Redesigning an antibody against a mosquito rhodanese domain

The target is a rhodanese domain-containing protein from mosquitoes (Culicidae): MSIATYEEVLDLPNHPEKLLIDVRGVDEVASTGAIPTAINIPLPTVERALQLPADEFKAKYGRDKPTPETEVIFSCKLGGRAQTATNTALGLGFTNAKNYKGSWTEWAAKQGK

The starting binder is an antibody Fv: VH: QVQLQESGPGLVKPSETLSLTCTVSGFSLSRHILHWVRQAPGKGLEWLGVIYNSDDTRYNTPFTSRLTISVDTSKNQFSLKLSSVTAADTAVYYCARQLAQALDHWGQGTLVTVSS VL: EIVLTQSPDFQSVTPKEKVTITCRASQSVGSELHWYQQKPDQSPKLLIKHRSRLASGIPSRFSGSGSGTDFTLTINSLEAEDAATYYCQQNYSGGYTFGQGTKLEIK

Folding the sequences together gives this model.
């Protein structure tokens, strides 16, 4: 439903209260690198990860578990998997979930061209 | 429609293993998080453990040496085994599904009495 | 380990009255505090999740509030069917913990 822009994602280092989750496979992220501040939670794992106790989430991913009010932004390669993850988070009660629809493809183009 | 049903023996002798099965329908075990919770007669709810996936379990600390939770996705069942039981393990045992952060569906519960 | 302490343990109440039950956590649980209702001889039923969000099918006379360590469950106009034991539960840290329960009886 809600879409995050390149400019919003670029600004994330200034917003430690927001969370960017890259839902690509581990090997995809290893191959390309990651958007700054992102944690990697592959799409098949996202539903379970968002339901972990807060201490287990932090131990596993190095960031505080998002609250229902946290602006959580999902990215992938092209935006499709990120939309699935966004819908999953909304169904779990994360009402401020957003899709960075441009995802890695847009990020890489704007950063390296 | 989500349903959970506990089954197993109602009477277990001290020092033996308590063994229960929860049969589920209306949702996929591979996608959902499942708990065992018990309630001793006249007492409150006590969380025993959770299985996040077929291989990923967490147990309440007092039970870590005695409790095993497992899942059989082909039969839509998950199981509890509690070894070396005593009278203190007499309780109603519930299986429950977690959706989001809360236990949104519970089985009917099954009373297990530990007695000589 | 987080300990949840409910108050009161027991309360005898009159229909139509407002009832407040409290749950205090030994350390912060953020917003990860949930409430369950258990009627006599029945399984627990999810009532409120994330401190204040009503579960599906729960009447609007139930509400929840609080954060951190101090939480309340409110029944604004008690009905006879609300006679039950109420439990709070956290899953913020140290696994999943329930409060000891608050039993409500109707006069």
């Amino acid at each position: 439903m809600s879409i995050a822009t390149y400019e919003e994602v670029l600004d994330l280092p200034n917003h430690p209260e927001k969370l960017l989750i890259d839902v690509r496979g581990v090997d995809e992220v290893a191959s390309t690198g990651a958007i700054p501040t992102a944690i990697n939670i592959p799409l098949p794992t996202v539903e379970r990860a968002l339901q972990l106790p807060a201490d287990e989430f932090k131990a596993k991913y190095g960031r505080d578990k998002p609250t229902p009010e946290t602006e959580v932004i999902f990215s992938c390669k092209l935006g499709g998997r990120a939309q699935t993850a966004t819908n999953t988070a909304l169904g779990l009660g994360f009402t401020n979930a957003k899709n960075y629809k441009g995802s890695w493809t847009e990020w890489a183009a704007k950063q390296g061209k | 429609q989500v349903q959970l049903q506990e089954s197993g023996p109602g009477l277990v002798k001290p020092s033996e293993t308590l063994s229960l099965t929860c049969t589920v329908s209306g949702f996929s075990l591979s996608r959902h998080i499942l708990h065992w919770v018990r309630q001793a007669p006249g007492k409150g709810l006590e969380w025993l453990g959770v299985i996040y996936n077929s291989d990923d379990t967490r147990y309440n600390t007092p039970f870590t040496s005695r409790l095993t939770i497992s899942v059989d996705t082909s039969k839509n069942q998950f199981s509890l085994k509690l070894s070396s039981v005593t009278a203190a393990d007499t309780a109603v045992y519930y299986c429950a599904r977690q959706l989001a952060q809360a236990l949104d569906h519970w089985g009917q519960g099954t009373l297990v009495t530990v007695s000589s | 380990e987080i300990v949840l302490t409910q108050s009161p343990d027991f309360q005898s109440v009159t229909p139509k009255e407002k009832v407040t039950i409290t749950c205090r956590a030994s350390q912060s649980v953020g917003s990860e505090l949930h409430w369950y209702q258990q009627k006599p001889d029945q399984s627990p039923k999810l009532l409120i999740k994330h401190r204040s969000r009503l579960a599906s099918g729960i009447p609007s006379r139930f509400s929840g509030s609080g954060s951190g360590t101090d939480f309340t469950l409110t029944i604004n106009s008690l009905e006879a069917e609300d006679a039950a034991t109420y439990y709070c539960q956290q899953n913020y840290s140290g696994g999943y913990t329930f409060g000891q329960g608050t039993k409500l009886e109707i006069k």

Antibody residues are marked HC (heavy chain) or LC (light chain) and numbered sequentially along each chain, while unmarked residues belong to the target. Every structure and binding outcome here is computed rather than measured.

The site spans helix and loop residues in three stretches: Glu47 to Glu56, Lys65 to Glu69, and Gly91 to Thr95. Initially, CDR-H3 hydrogen bonds around Gln51, CDR-H2 reaches Arg48 and the acidic pair Asp55 and Glu56, CDR-L3 runs along Pro53 to Asp55, and CDR-L2 meets Pro68.

Round 1. Leucine in place of HC Tyr52, in CDR-H2, gives a poorer predicted binder. The tyrosine rests against Arg48 and Leu52, and its broad ring may offer a surface that leucine cannot match, though the variant has no reliable pose to inspect. The starting design remains the template, the running best on which replacements are made.

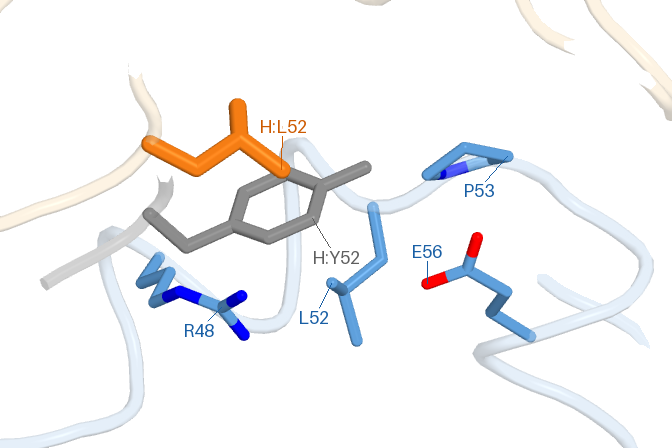
Leucine in place of HC Tyr52 near Arg48, Leu52, Pro53 and Glu56, with the old side chain gray, the new one orange and target residues blue. Only one of the repeated predictions is pictured each time, with dashes for its possible hydrogen bonds; the text follows the consensus of the predictions, so the two can differ.

Round 2. With phenylalanine in place of HC Asn53 and tyrosine in place of LC Asn91, predicted binding is essentially unchanged. Both asparagines only graze the target, whereas the phenylalanine lies against Glu47 and Arg48 and the tyrosine against Pro53. HC Asp55 gains a salt bridge to Arg48, but HC Tyr52 loses its packing and HC Gln101 its hydrogen bond to Lys65. These changes may cancel, and the template stays.

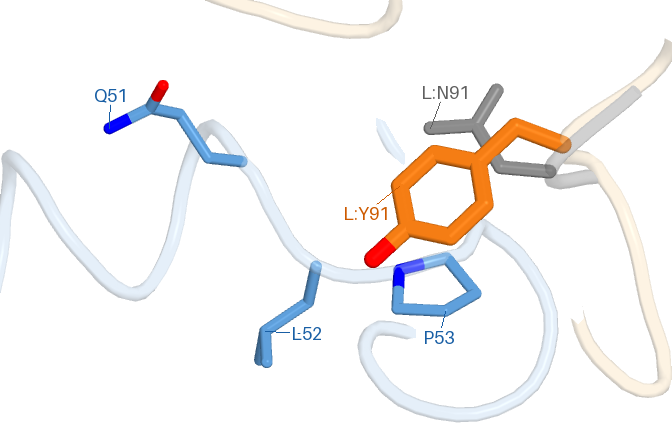
Tyrosine in place of LC Asn91, with Gln51, Leu52 and Pro53.

Round 3. Glutamate in place of HC Gln101, in CDR-H3, ranks far lower and is dropped. The glutamine touches Gln51 and hydrogen bonds to Lys65 and the Leu50 backbone. Glutamate might seem a natural partner for the lysine, but the variant cannot be placed with confidence. Possibly it gives up the amide's hydrogen bond donor without putting its charge in a useful spot.

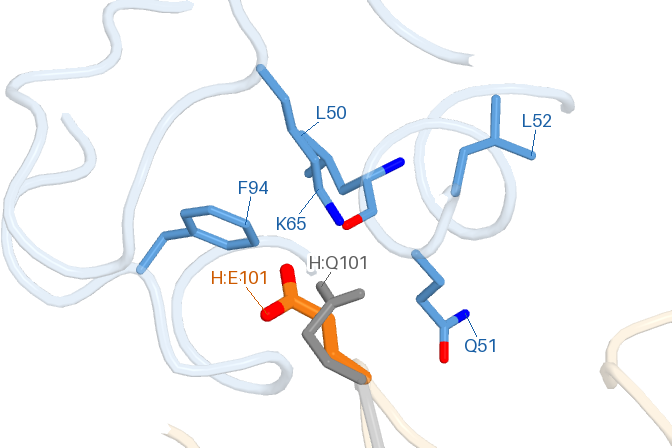
Glutamate in place of HC Gln101, overlaid on the earlier pose near Leu50, Gln51 and Lys65.

Round 4. Tyrosine in place of HC Leu99, together with phenylalanine in place of LC Glu32, improves predicted binding. Both old residues make little contact. Now the CDR-H3 tyrosine covers Gly91 and Leu92 and hydrogen bonds to the Gly91 backbone, while the CDR-L1 phenylalanine leans on Ala54 and Lys65. The rings plausibly fill unused space, outweighing contacts lost at HC Tyr52, LC Gly94 and LC Tyr96. Neither can be credited alone, and both enter the template.

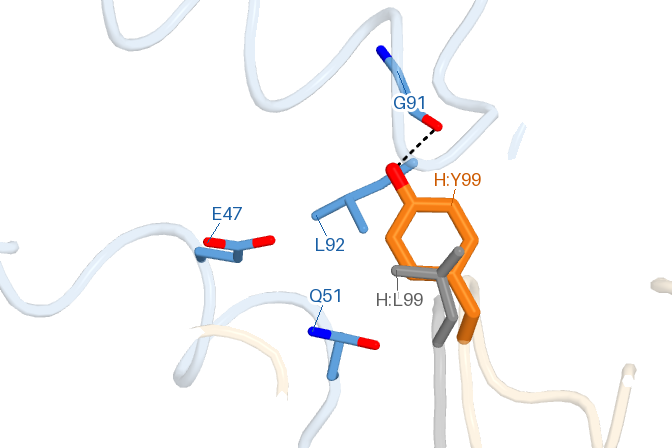
Tyrosine in place of HC Leu99, with Glu47, Gln51, Gly91 and Leu92.

Round 5. Leucine in place of both HC Ile33 and HC Tyr99 brings a large predicted loss. HC Leu33, in CDR-H1, still touches Gln51, but HC Leu99 gives up the hold on Gly91 and Leu92. That loss is the more visible explanation, although the paired replacements leave the cause unsettled. Some CDR-L3 contacts return, yet the template stands.

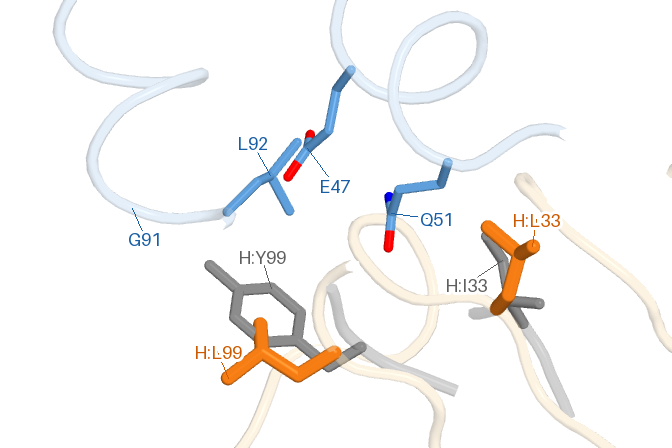
Leucines in place of HC Ile33 and HC Tyr99, with Gln51, Gly91 and Leu92.

Round 6. Serine in place of LC Asn91, in CDR-L3, ranks higher and joins the template. Either residue only brushes Pro53 and Ala54, so direct contacts do not explain the gain. LC Tyr96 returns to Pro53, while LC Arg53 loses a salt bridge to Glu69 and LC Ser93 lets go of Asp55. The smaller side chain may let the loop settle differently.

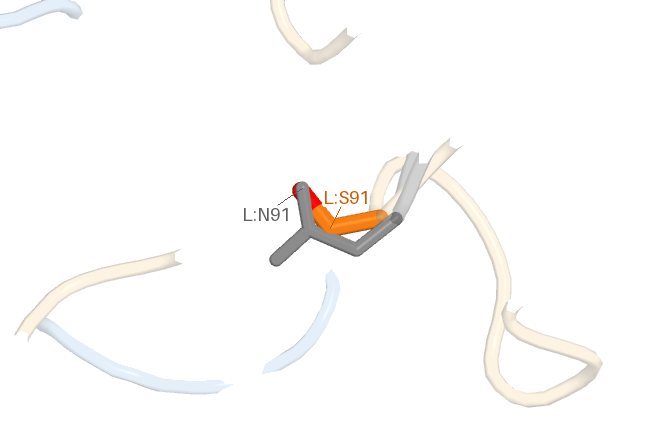
Serine in place of LC Asn91, with no target residue near enough to draw.

Round 7. With aspartate in place of HC Ser54, in CDR-H2, predicted binding is sharply reduced. The serine has no lasting contact and the aspartate scarcely reaches Arg48, so the contacts offer little explanation. Another acid beside HC Asp55 and HC Asp56 might strain the loop. The serine stays.

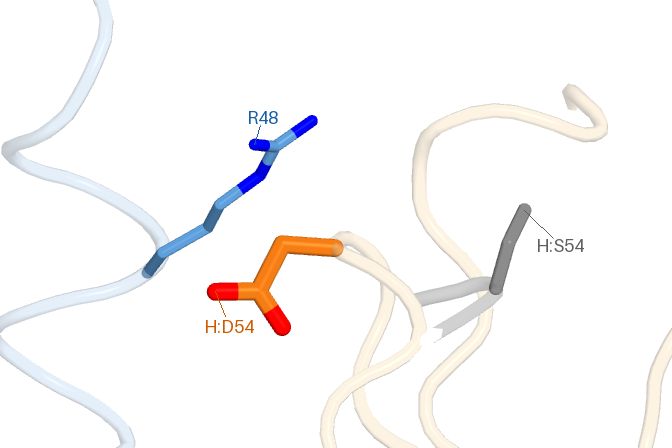
Aspartate in place of HC Ser54 near Arg48, with the old binder overlaid on the new pose.

Round 8. Leucine in place of HC Gln98 and serine in place of LC Gly94 make a far poorer predicted binder, and neither is kept. Leucine's side chain cannot form the glutamine's hydrogen bond to the Gln51 backbone. The bonds from HC Tyr99 to Gly91 and HC Ala100 to Gln51 also vanish, though others appear. The serine is as peripheral as the glycine, which suggests, without proving, that the trouble lies in CDR-H3.

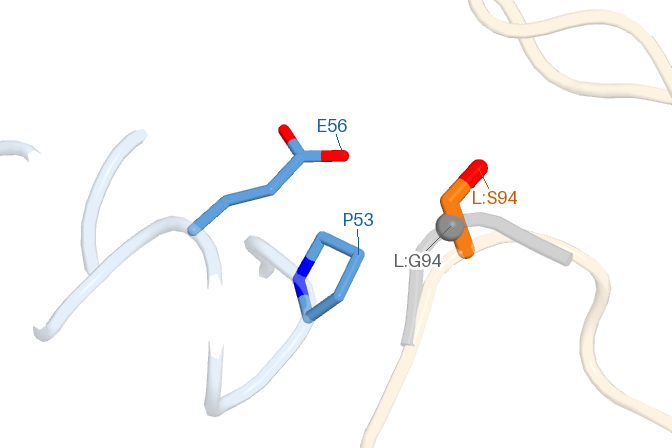
Serine in place of LC Gly94, with Pro53 and Glu56.

Round 9. Aspartate in place of HC Tyr99 ranks far lower. The tyrosine bonds to the Gly91 backbone and lies against Leu92, while the variant yields no trustworthy pose. A short, charged side chain probably suits this nonpolar patch badly, and the template keeps its ring.

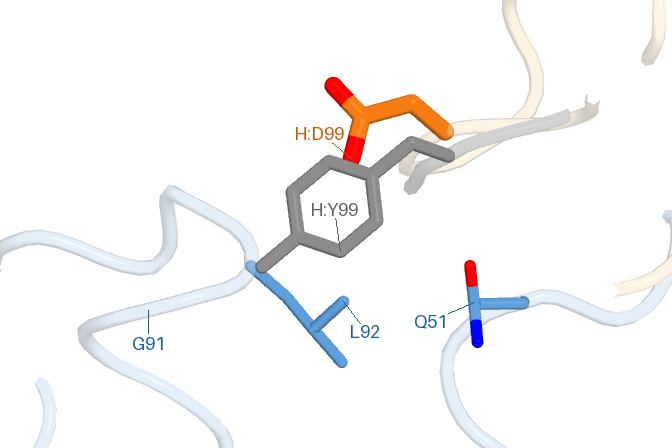
Aspartate in place of HC Tyr99, overlaid on the earlier pose near Gln51, Gly91 and Leu92.

Round 10. Phenylalanine in place of LC Tyr92, in CDR-L3, reduces predicted binding and is set aside. Both residues sit against Ala54 and Asp55 and make the same backbone hydrogen bonds to them. Only the hydroxyl is removed, and the contacts do not reveal why it matters.

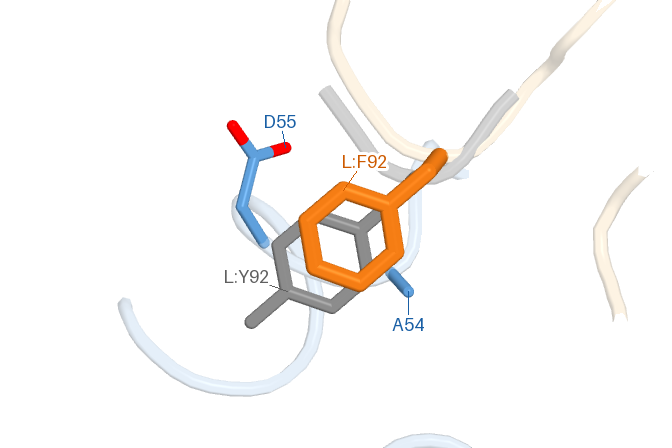
Phenylalanine in place of LC Tyr92, with Ala54 and Asp55.

Round 11. Serine in place of LC Tyr96 is a predicted loss. The CDR-L3 tyrosine rests on Pro53, a favorable kind of pairing between rings, and serine appears too short to reach. New hydrogen bonds from LC Arg53 to the Gly93 backbone and LC Ser93 to Asp55 evidently do not compensate, so the tyrosine remains.

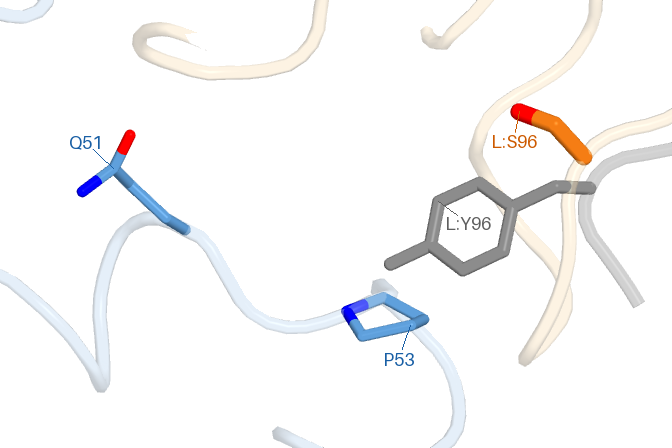
Serine in place of LC Tyr96, with Gln51 and Pro53.

Round 12. Combining aspartate in place of HC Asn53 with leucine in place of HC Gln98 greatly reduces predicted binding. The aspartate forms a salt bridge with Arg48, and CDR-H1 gains contacts with Glu47 and Gln51. As in round 8, however, HC positions 98, 99 and 100 lose hydrogen bonds. The repetition points toward the leucine, though it is not tested alone. The template is unchanged.

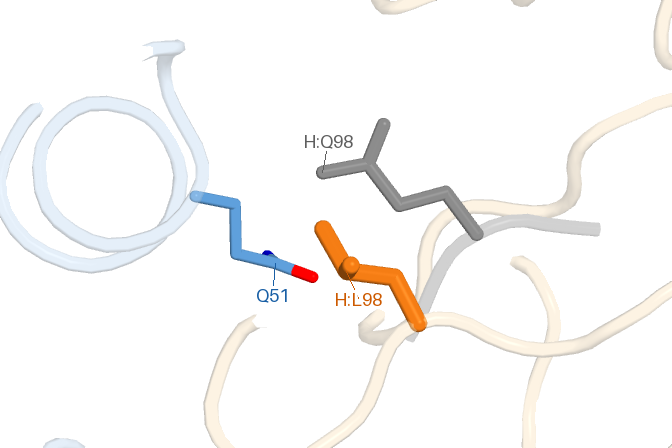
Leucine in place of HC Gln98, beside Gln51.

Round 13. Aspartate in place of HC Gln101 gives a better predicted binder, which becomes the template. A hydrogen bond to the Leu50 backbone is traded for a salt bridge with Lys65. Since glutamate fares so badly in round 3, charge alone cannot be the reason. The shorter aspartate may position its carboxylate better, although the template has also changed, including the removal of LC Glu32 near the same lysine.

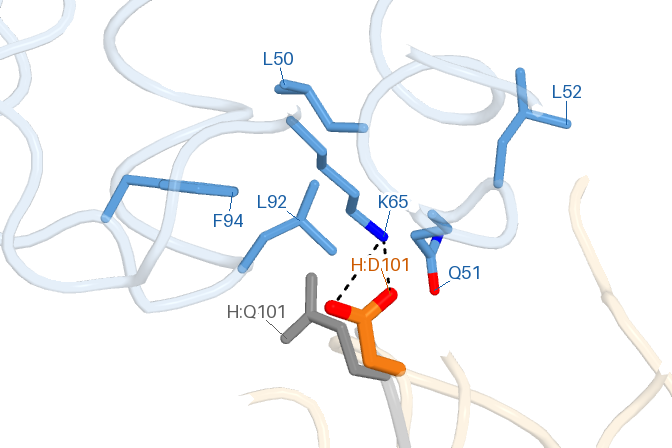
Aspartate in place of HC Gln101, with Leu50, Gln51, Lys65 and Phe94.

Round 14. On its own, aspartate in place of HC Asn53 ranks lower and is not retained. A glancing contact with Arg48 becomes a salt bridge, but HC Tyr52 comes away from Arg48 and HC Ala100 from Leu92. The new charge pair may be worth less than the packing it displaces.

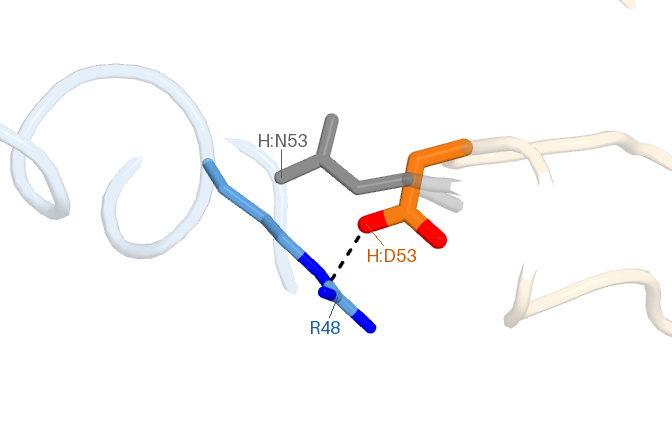
Aspartate in place of HC Asn53, beside Arg48.

Round 15. Aspartate in place of HC Ser54, now on the updated template, again produces a large predicted loss. Where the serine makes no stable contact, the aspartate this time presses against Arg48 and forms a salt bridge. These contacts do not account for the result, but crowded negative charge in CDR-H2 remains a possible cause. The template holds.

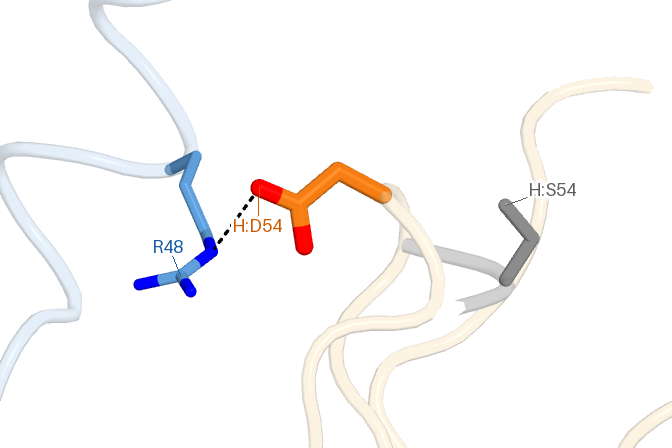
Aspartate in place of HC Ser54 beside Arg48, with the old binder superimposed on the new pose.

Round 16. Isoleucine in place of LC Ser31, in CDR-L1, makes a much poorer predicted binder and is discarded. The serine only skims Thr67, and no dependable pose emerges for the variant. A bulky, nonpolar side chain may fit poorly at this polar edge.

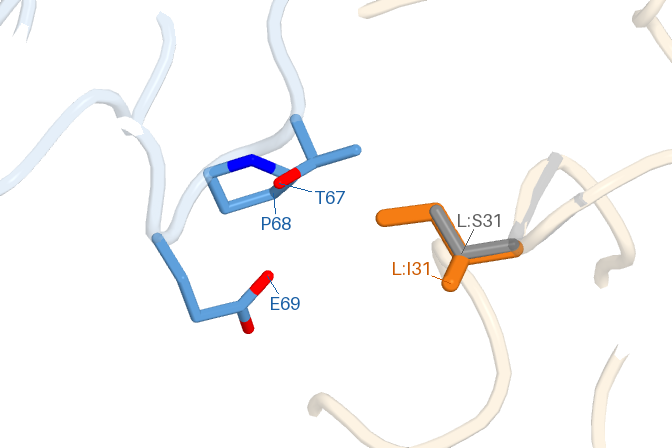
Isoleucine in place of LC Ser31, overlaid on the earlier pose near Thr67, Pro68 and Glu69.

The best design overall is the template from round 13, carrying HC Tyr99, HC Asp101, LC Phe32 and LC Ser91. It ranks far higher than the start, and its interface is predicted with confidence.

Its sequence is: VH: QVQLQESGPGLVKPSETLSLTCTVSGFSLSRHILHWVRQAPGKGLEWLGVIYNSDDTRYNTPFTSRLTISVDTSKNQFSLKLSSVTAADTAVYYCARQYADALDHWGQGTLVTVSS VL: EIVLTQSPDFQSVTPKEKVTITCRASQSVGSFLHWYQQKPDQSPKLLIKHRSRLASGIPSRFSGSGSGTDFTLTINSLEAEDAATYYCQQSYSGGYTFGQGTKLEIK

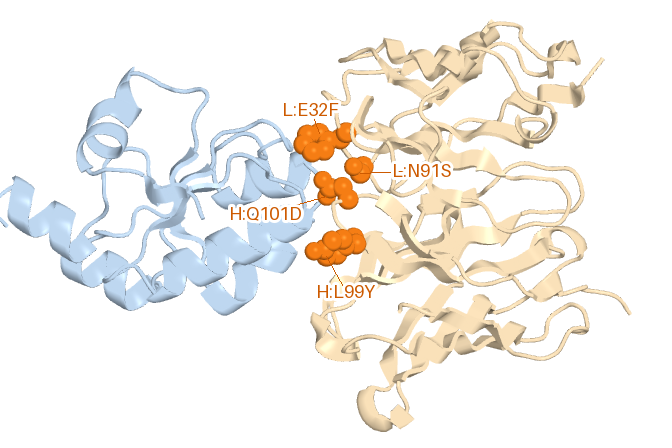
The final complex, with the target pale blue, the binder pale orange and side chains that differ from the start as orange spheres.

Against this target, the predictions favor a CDR-H3 that combines hydrogen bonds with close packing. That means a polar amide at HC 98 for the Gln51 backbone, tyrosine at HC 99 over Gly91 and Leu92, the HC Ala100 backbone bonded to Gln51, and a short acid at HC 101 facing Lys65. Around this core they favor aromatic rings: HC Tyr52 on Arg48, LC Phe32 on Ala54 and Lys65, LC Tyr92 along Ala54 and Asp55, and LC Tyr96 on Pro53. HC Asp56 and HC Arg58 supply charged partners for Arg48 and Glu56, and small serines suit LC 31, LC 91 and HC 54.

The predictions disfavor trimming the interface tyrosines, placing isoleucine at LC 31 and, less certainly, leucine at HC 98 or the longer acid at HC 101. They also disfavor extra aspartates at HC 53 or HC 54, even when these form a salt bridge with Arg48.